The patch this binder covers is a shallow, mixed surface. Greasy and aromatic side chains (Ile3, Phe34, Trp35, Val84, Phe86) sit on neighboring strands, and loops carrying Gln30, Ser31, Arg56 and Gly57 border them. The N-terminal residues Met1 to Gln5 run along one side. The target is the HIRAN domain-containing protein from *Corynebacterium hindlerae*, and the binder is an 80-residue minibinder that uses its second and fourth helices and the loop after helix 2.

Which designs count as better binders was judged from the interfaces of predicted structures; nothing here was measured.

Target sequence: MHIYQVNQSDRFEVIIVGDEFCAETVSLIQSDQFWVALIPEPDHPEDSHAVSVRFRGQCIGYLSAYRAHQYLPEILAIIASGRVPFVRAAMTKLSPTSQDIYLALPQPGLLLRGDIPPAHPGFRPPPMFGRPLMA

Starting binder: MKTLQEKFDEIVKNSKSKKEVALKGSKIFAEYLEEQYGVKVDGSNFEDKLDELIKLMEKGEIDYNLDDFELGFIQIFYRN

The predicted pose of the binder on its target:
Amino acid sequence: MHIYQVNQSDRFEVIIVGDEFCAETVSLIQSDQFWVALIPEPDHPEDSHAVSVRFRGQCIGYLSAYRAHQYLPEILAIIASGRVPFVRAAMTKLSPTSQDIYLALPQPGLLLRGDIPPAHPGFRPPPMFGRPLMA
Amino acid sequence: MKTLQEKFDEIVKNSKSKKEVALKGSKIFAEYLEEQYGVKVDGSNFEDKLDELIKLMEKGEIDYNLDDFELGFIQIFYRN
Repeated sequence: MHIYQVNQSDRFEVIIVGDEFCAETVSLIQSDQFWVALIPEPDHPEDSHAVSVRFRGQCIGYLSAYRAHQYLPEILAIIASGRVPFVRAAMTKLSPTSQDIYLALPQPGLLLRGDIPPAHPGFRPPPMFGRPLMA
Repeated sequence: MKTLQEKFDEIVKNSKSKKEVALKGSKIFAEYLEEQYGVKVDGSNFEDKLDELIKLMEKGEIDYNLDDFELGFIQIFYRN
């Protein structure tokens, strides 16, 4: 597989949710900008459209349900091509224990740069998708 | 056994040049990303990519910390 650096907005405007429940992993982030992977969790028990946001393979939050719905078709197309979507993120500390994390995602429909080959019939995501991350 | 942070800190401590940090750091990160995501680094133009990373370190745009190194490494070595 390969990393696909999605088309980046010049602004960090798409906030993630649930980062307050990922404090241990978030505490490892030392810079105000960093790369994250966007990993669908189709077997998520509460939302089959869930898209996890992962730093160094570990979850730091999710796209909101609304944003996941908007971006999922392009995210799935990237994954179906044998690639992992990566995007820049920025973190703003609000207090010692809370932060906002924003992604440099462009408007929905603009993630692809037109270089992704067509989805290969019978391609399956690697086994790491939808699995808990180990330390 | 050793975390990515521990491996990188040892490289920074034991290396004698920015080039050595860039070379060894790139190897541990490429291995880490393959382990976590199953992704392969593109080995084409390796020396040019390494030089680009070294230049960012020389300008002080990437400090000797894991996160800044990762930021530049992914941007340069995993271009579309």

### Round 1: L33W + Q36H

Both mutations fell on helix 2 of the binder. Leu33 only grazed the target's Ile3, while Gln36 lay against Gly57. The pair was predicted to be strongly damaging, so the starting design remained the current lead. The model gave no trustworthy placement for either new side chain. One possible reason is size: Trp is much bulkier than Leu and may have had no room there.

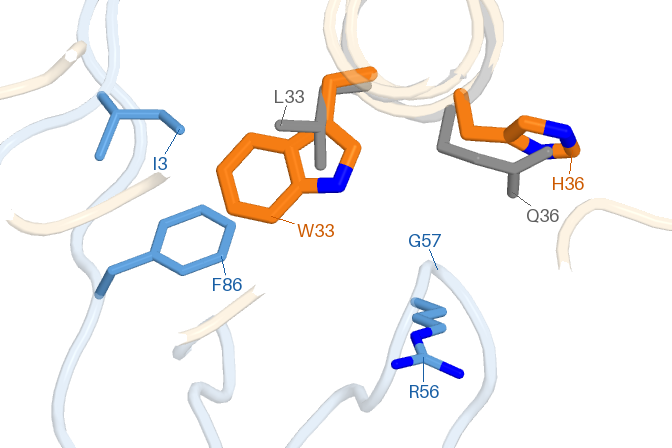
Q36H and L33W near target residues Ile3, Arg56, Gly57 and Phe86, with old side chains in gray, new ones in orange and the target in blue. Only one of the repeated predictions is pictured each time, with dashes for its possible hydrogen bonds; a bond that most other predictions lack is treated as absent in the text.

### Round 2: Y37F + Y78L

Tyr37, on helix 2, reached into a pocket of Ala37, Gly57, Val84, Phe86 and Met128 on the target, and its side chain hydrogen-bonded to the backbone of Gly57. Tyr78, on helix 4, covered Ile3, while its own backbone bonded to Gln5. In silico, the double mutant underperformed the current lead by a wide margin and was dropped. Its contacts could not be read reliably. Phe lacks the hydroxyl that Tyr37 used for its hydrogen bond, which probably hurt, though Y78L may share the blame.

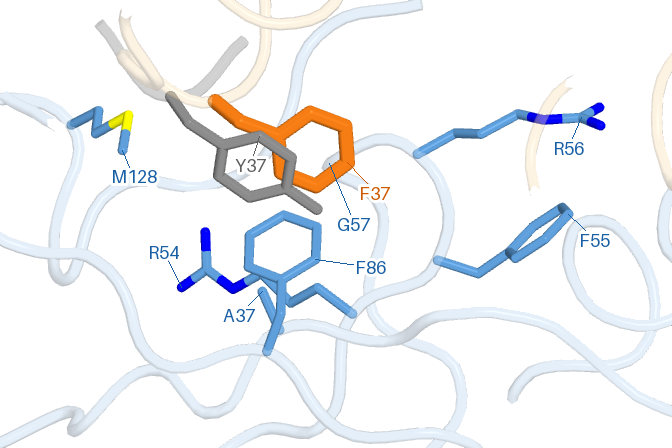
Y37F laid onto the earlier design's pose, with target residues Ala37, Arg54, Phe55, Arg56, Gly57, Phe86 and Met128.

### Round 3: Y32N + E70F

Both positions faced the target's Arg56. Tyr32 lay against it and hydrogen-bonded to its backbone; Glu70, on helix 4, touched it and formed a salt bridge. This variant was expected to be a far weaker binder, and the lead was unchanged. No dependable contacts emerged for Asn32 or Phe70. The likely reason is that Phe70 gave up the negative charge that had paired with Arg56, but the loss of the Tyr32 ring cannot be separated from it.

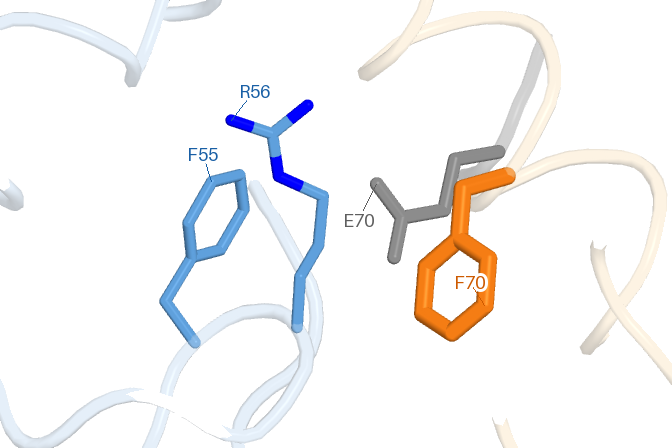
E70F beside target residues Phe55 and Arg56.

### Round 4: Y32F + L71F

Here Tyr32 was changed again, this time keeping the ring but losing the hydroxyl. Leu71, on helix 4, touched Phe34 and Trp35 of the target, and its backbone bonded to Trp35. The pair was predicted to strengthen binding and became the current lead. Phe32 still covered Arg56 without the old hydrogen bond, and Phe71 kept its earlier contacts while adding Gln33 and Arg88. Nearby, Gln75 now met Trp35, though Asp68 lost its hydrogen bond to Ser31. The broader aromatic surface of Phe71 is a plausible source of the gain, but the two mutations were never tested apart.

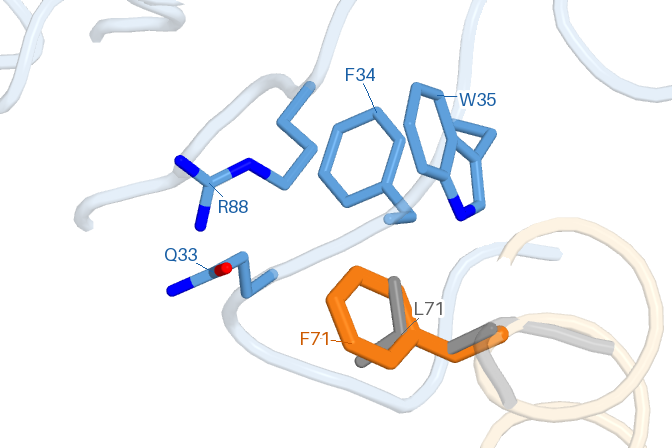
L71F among target residues Gln33, Phe34, Trp35 and Arg88.

### Round 5: L4F + D67E

Leu4, on helix 1, just brushed Arg56. Asp67, on helix 4, did more: its side chain hydrogen-bonded to the backbone of Gln30 and Ser31 and formed a salt bridge with Arg56. Against the current lead, the change was predicted to be severely damaging, and it was not kept. Glu67 held the salt bridge and the bond to Gln30 but not the one to Ser31. Its neighbors suffered too, as Glu70 no longer lay against Arg56 and Phe71 lost Gln33 and Phe34. Glu has the same charge as Asp but is longer, so length may be what fitted poorly.

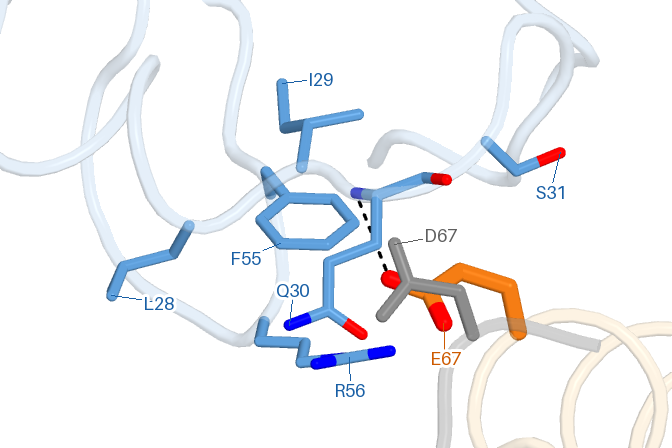
D67E near target residues Leu28, Ile29, Gln30, Ser31, Phe55 and Arg56.

### Round 6: F32Q + S44P

Phe32 covered Arg56, while Ser44 sat in a loop away from the target. Binding was predicted to weaken greatly, so the lead stood. Gln32 made no lasting contact, Pro44 made none either, and the whole binder shifted on the target. Gln has no aromatic ring to lay over Arg56, which may explain part of the loss; a proline in the loop could also have contributed.

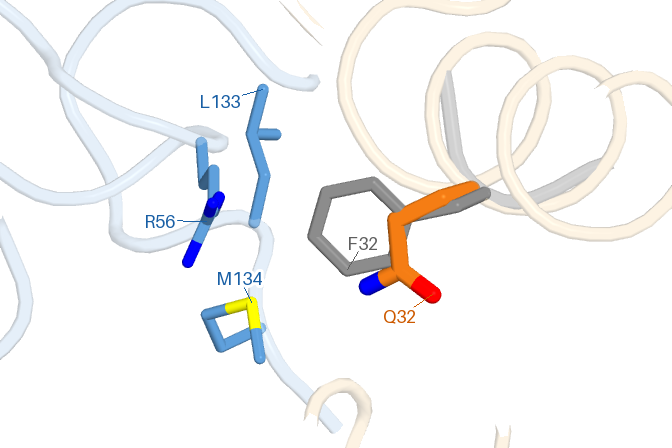
F32Q with target residues Arg56, Leu133 and Met134.

### Round 7: E35M + Y78N

Glu35, on helix 2, touched nothing on the target. Tyr78 still covered Ile3, with its backbone bonded to Gln5. The double mutant was expected to be a weaker binder than the lead, by a clear but not extreme margin, and was discarded. Asn78 kept the same listed contacts, and Met35 made none. Asn is smaller and more polar than Tyr, so it probably covered Ile3 less well.

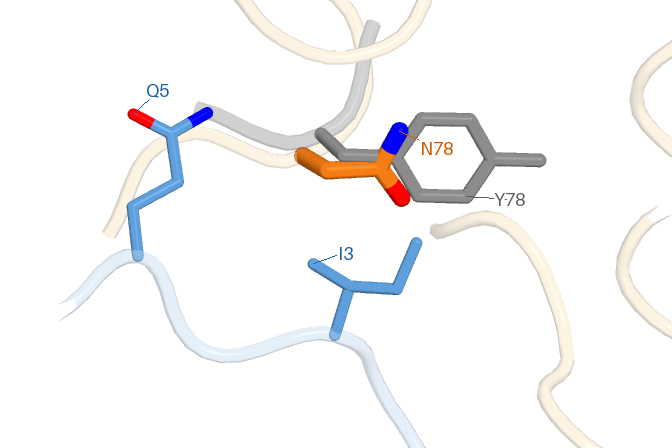
Y78N near target residues Ile3 and Gln5.

### Round 8: L66Q + N80L

Leu66, on helix 4, lay against Arg56. Asn80, at the very end of the chain, touched Tyr4 and Gln5, and its side chain hydrogen-bonded to the backbone of Gln5. The model predicted a heavy loss, and neither mutation was adopted. The new contacts were too uncertain to interpret. Leu80 cannot make the side-chain hydrogen bond that Asn80 made, a likely cost, though L66Q may have mattered as much.

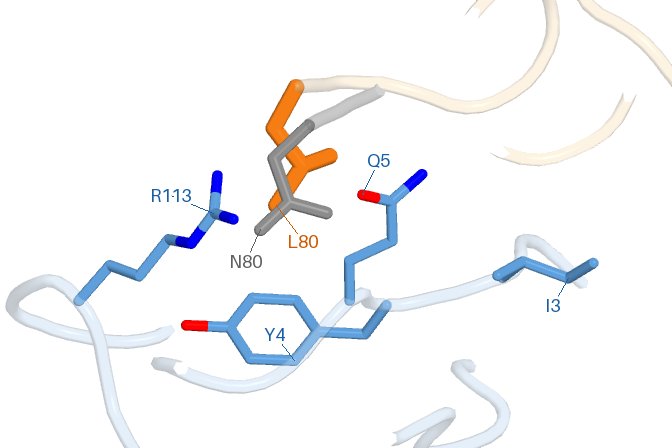
N80L with target residues Ile3, Tyr4, Gln5 and Arg113.

### Round 9: Q75N + R79K

Gln75, on helix 4, rested on Trp35, and Arg79 came only marginally close to Gln5. This variant underperformed the current lead in silico, so the lead held. Asn75 stayed on Trp35 and even gained a hydrogen bond to it, and Tyr37 picked up Phe129. However, the backbone bond from Phe71 to Trp35 disappeared, as did the contact between Ile74 and Phe86. Those losses may have outweighed the gains.

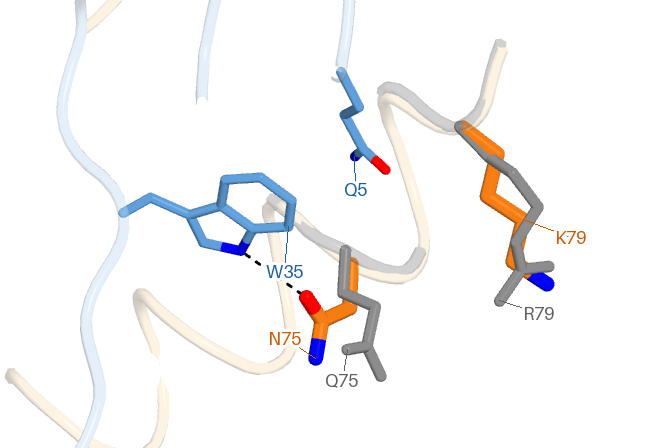
Q75N and R79K near target residues Gln5 and Trp35.

### Round 10: E70L + F71Y

Glu70 held its salt bridge to Arg56, and Phe71 spread over Gln33, Phe34, Trp35 and Arg88. Changing both was predicted to be highly damaging, and the lead kept its original pair. No reliable contacts could be assigned to the new side chains. As with Phe70 earlier, Leu70 had no charge to offer Arg56, which is the simplest explanation; the effect of Tyr71 alone remains unknown.

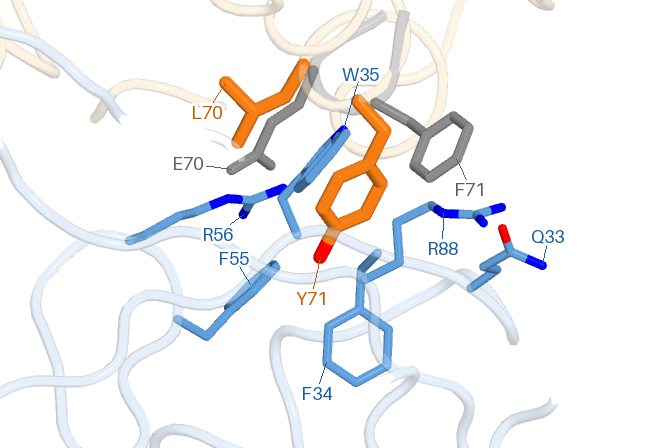
F71Y and E70L laid onto the earlier design's pose, with target residues Gln33, Phe34, Trp35, Phe55, Arg56 and Arg88.

### Round 11: G38D + Y78E

Gly38, in the loop after helix 2, paired backbone to backbone with Met1. Tyr78 was the second site, over Ile3. The result was expected to be a much weaker binder, and it was set aside. Asp38 lost the pairing with Met1 and Gln75 lost Trp35, although Lys40 gained a backbone bond to His2. Glu78 kept its listed contacts, but a charged group is a poor match for greasy Ile3, which may be part of the reason.

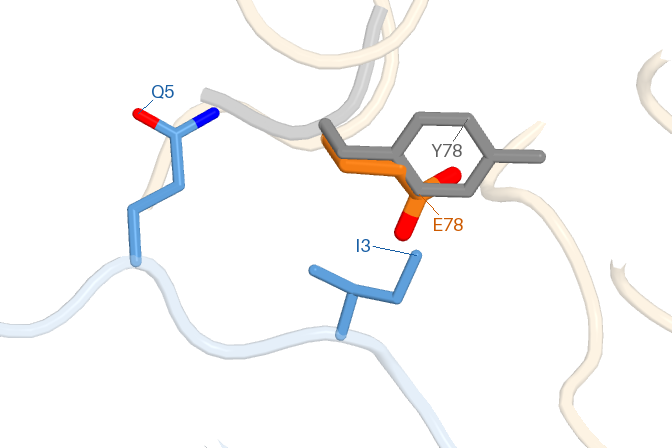
Y78E beside target residues Ile3 and Gln5.

### Round 12: Q36Y + Q75W

Gln36 lay against Gly57, and Gln75 against Trp35. Introducing two large aromatic residues was predicted to weaken binding severely, and the lead did not change. Neither Tyr36 nor Trp75 could be placed with any certainty. Both are far bulkier than Gln, so crowding is a reasonable guess, but the contacts cannot confirm it.

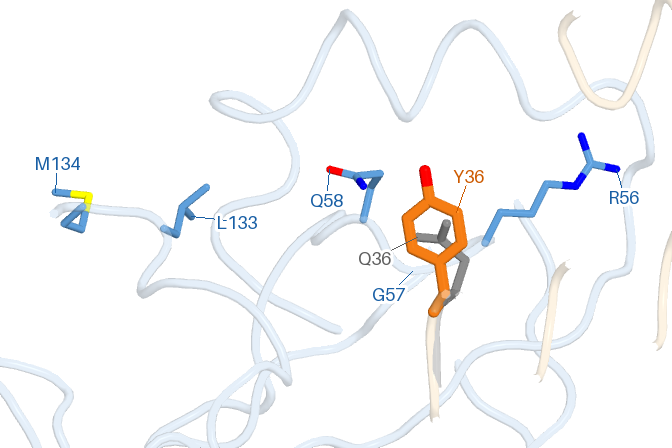
Q36Y near target residues Arg56, Gly57, Gln58, Leu133 and Met134.

### Round 13: Q75L + R79S

The same Gln75 was now swapped for a greasy residue, alongside Arg79, which had only a marginal contact with Gln5. Again the prediction was strongly unfavorable, and both original residues stayed. The variant's contacts were not trustworthy, and those of the old residues do not explain so large a drop.

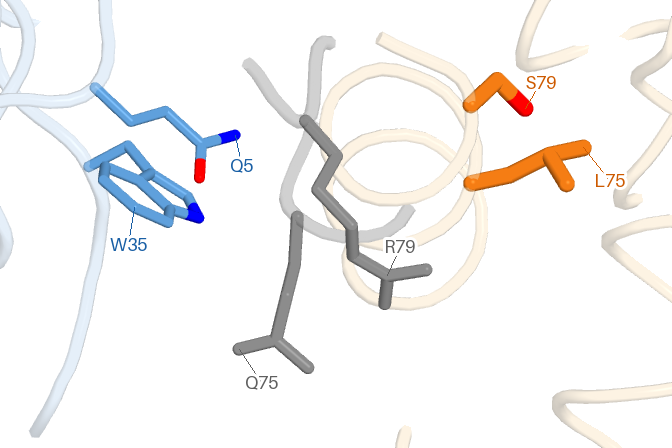
Q75L and R79S laid onto the earlier design's pose, with target residues Gln5 and Trp35.

### Round 14: G72N + Q75G

Gly72, on helix 4, made no contact with the target; Gln75 still rested on Trp35. The pair was predicted to be advantageous, outperforming the lead and replacing it. Asn72 touched nothing, and Gly75 only skimmed Gln5 and Trp35. The contacts therefore do not explain the gain. They do suggest that the Gln75 contact was dispensable in this pairing.

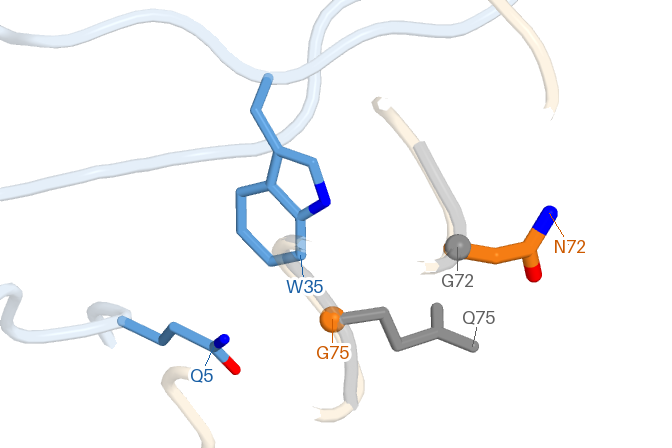
Q75G and G72N near target residues Gln5 and Trp35.

### Round 15: G43D + I54V

Gly43 sat in a loop and Ile54 on helix 3, both clear of the target. The change was predicted to be tolerated, performing about the same as the lead, which was retained. Asp43 and Val54 made no contacts either, consistent with their distance from the interface.

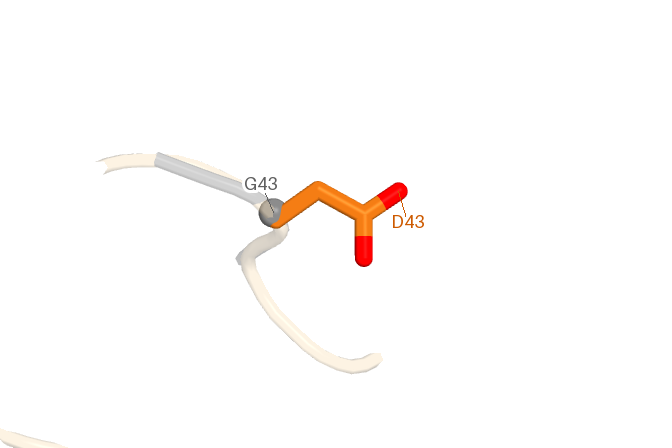
G43D, with no target residue close enough to be drawn.

### Round 16: S17D + I54V

I54V came up again, now with Ser17, a loop residue just before helix 2 that did not meet the target. In silico, the variant was practically level with the lead and was not carried forward. Asp17 and Val54 stayed out of contact, so little effect on binding would be expected.

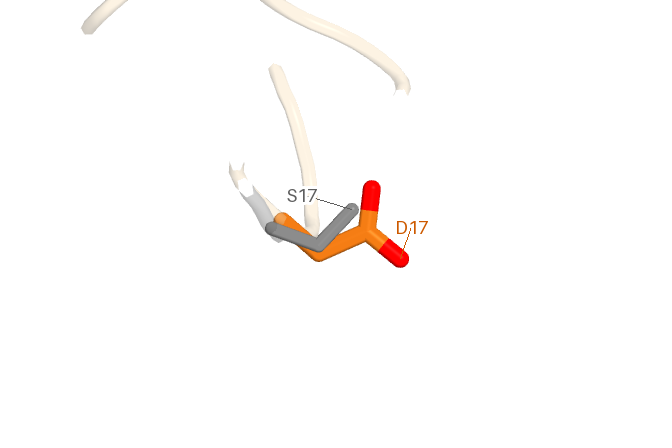
S17D, with no target residue close enough to be drawn.

### Round 17: S17D + K18A

Lys18, at the start of helix 2, was as remote from the target as its neighbor Ser17. Changing both was predicted to be neutral, and the lead stayed in place. Neither new residue reached the target, although Tyr37 gained a contact with Ile39. Removing one positive charge and adding a negative one seems to have mattered little this far away.

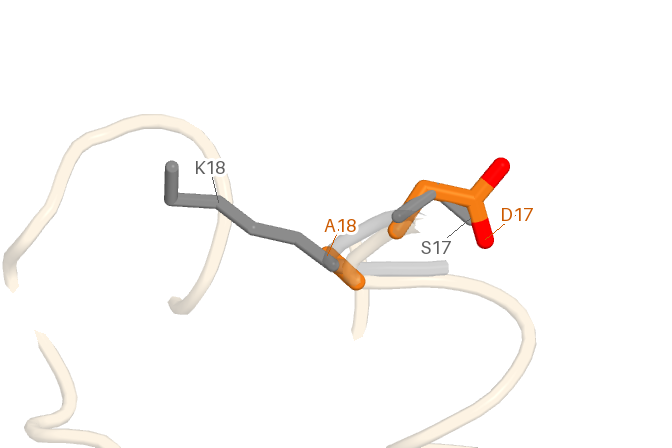
S17D and K18A, with no target residue close enough to be drawn.

### The best design and what this target wants

The best design was the one from round 14, carrying Y32F + L71F + G72N + Q75G. It was predicted to be a far stronger binder than the starting design.

Final binder: MKTLQEKFDEIVKNSKSKKEVALKGSKIFAEFLEEQYGVKVDGSNFEDKLDELIKLMEKGEIDYNLDDFEFNFIGIFYRN

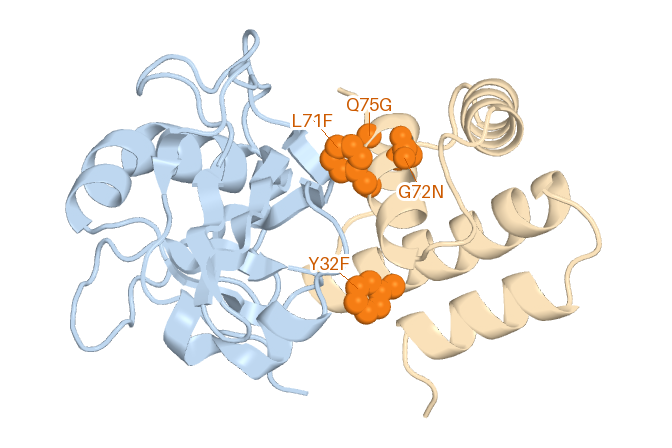
The whole final complex, with the target in pale blue, the binder in pale orange and the side chains that differ from the start as orange spheres.

The predictions favor an aromatic residue at binder position 32, over the target's Arg56: Phe was in a winning pair, while Asn and Gln were in losing ones. Arg56 also seems to want negative charge nearby. Glu70 is worth keeping, since both uncharged replacements came in failed pairs, and so is Asp67, where even the longer Glu came with a large loss.

Phe71 suits the Gln33, Phe34, Trp35 and Arg88 patch. Tyr37 is best left alone for its pocket and its bond to Gly57, as is Tyr78 over Ile3, where Leu, Asn and Glu all accompanied losses. Gln36, Gly38, Leu66 and Asn80 also look safer unchanged.

Position 75 is less clear. Gly appeared in a winning pair, while Asn, Trp and Leu appeared in losing ones, and contacts alone do not say why. Positions 17, 18, 43 and 54, away from the interface, tolerated change without improving the prediction. Since every round changed two residues, these remain leanings, and single mutations would be needed to settle them.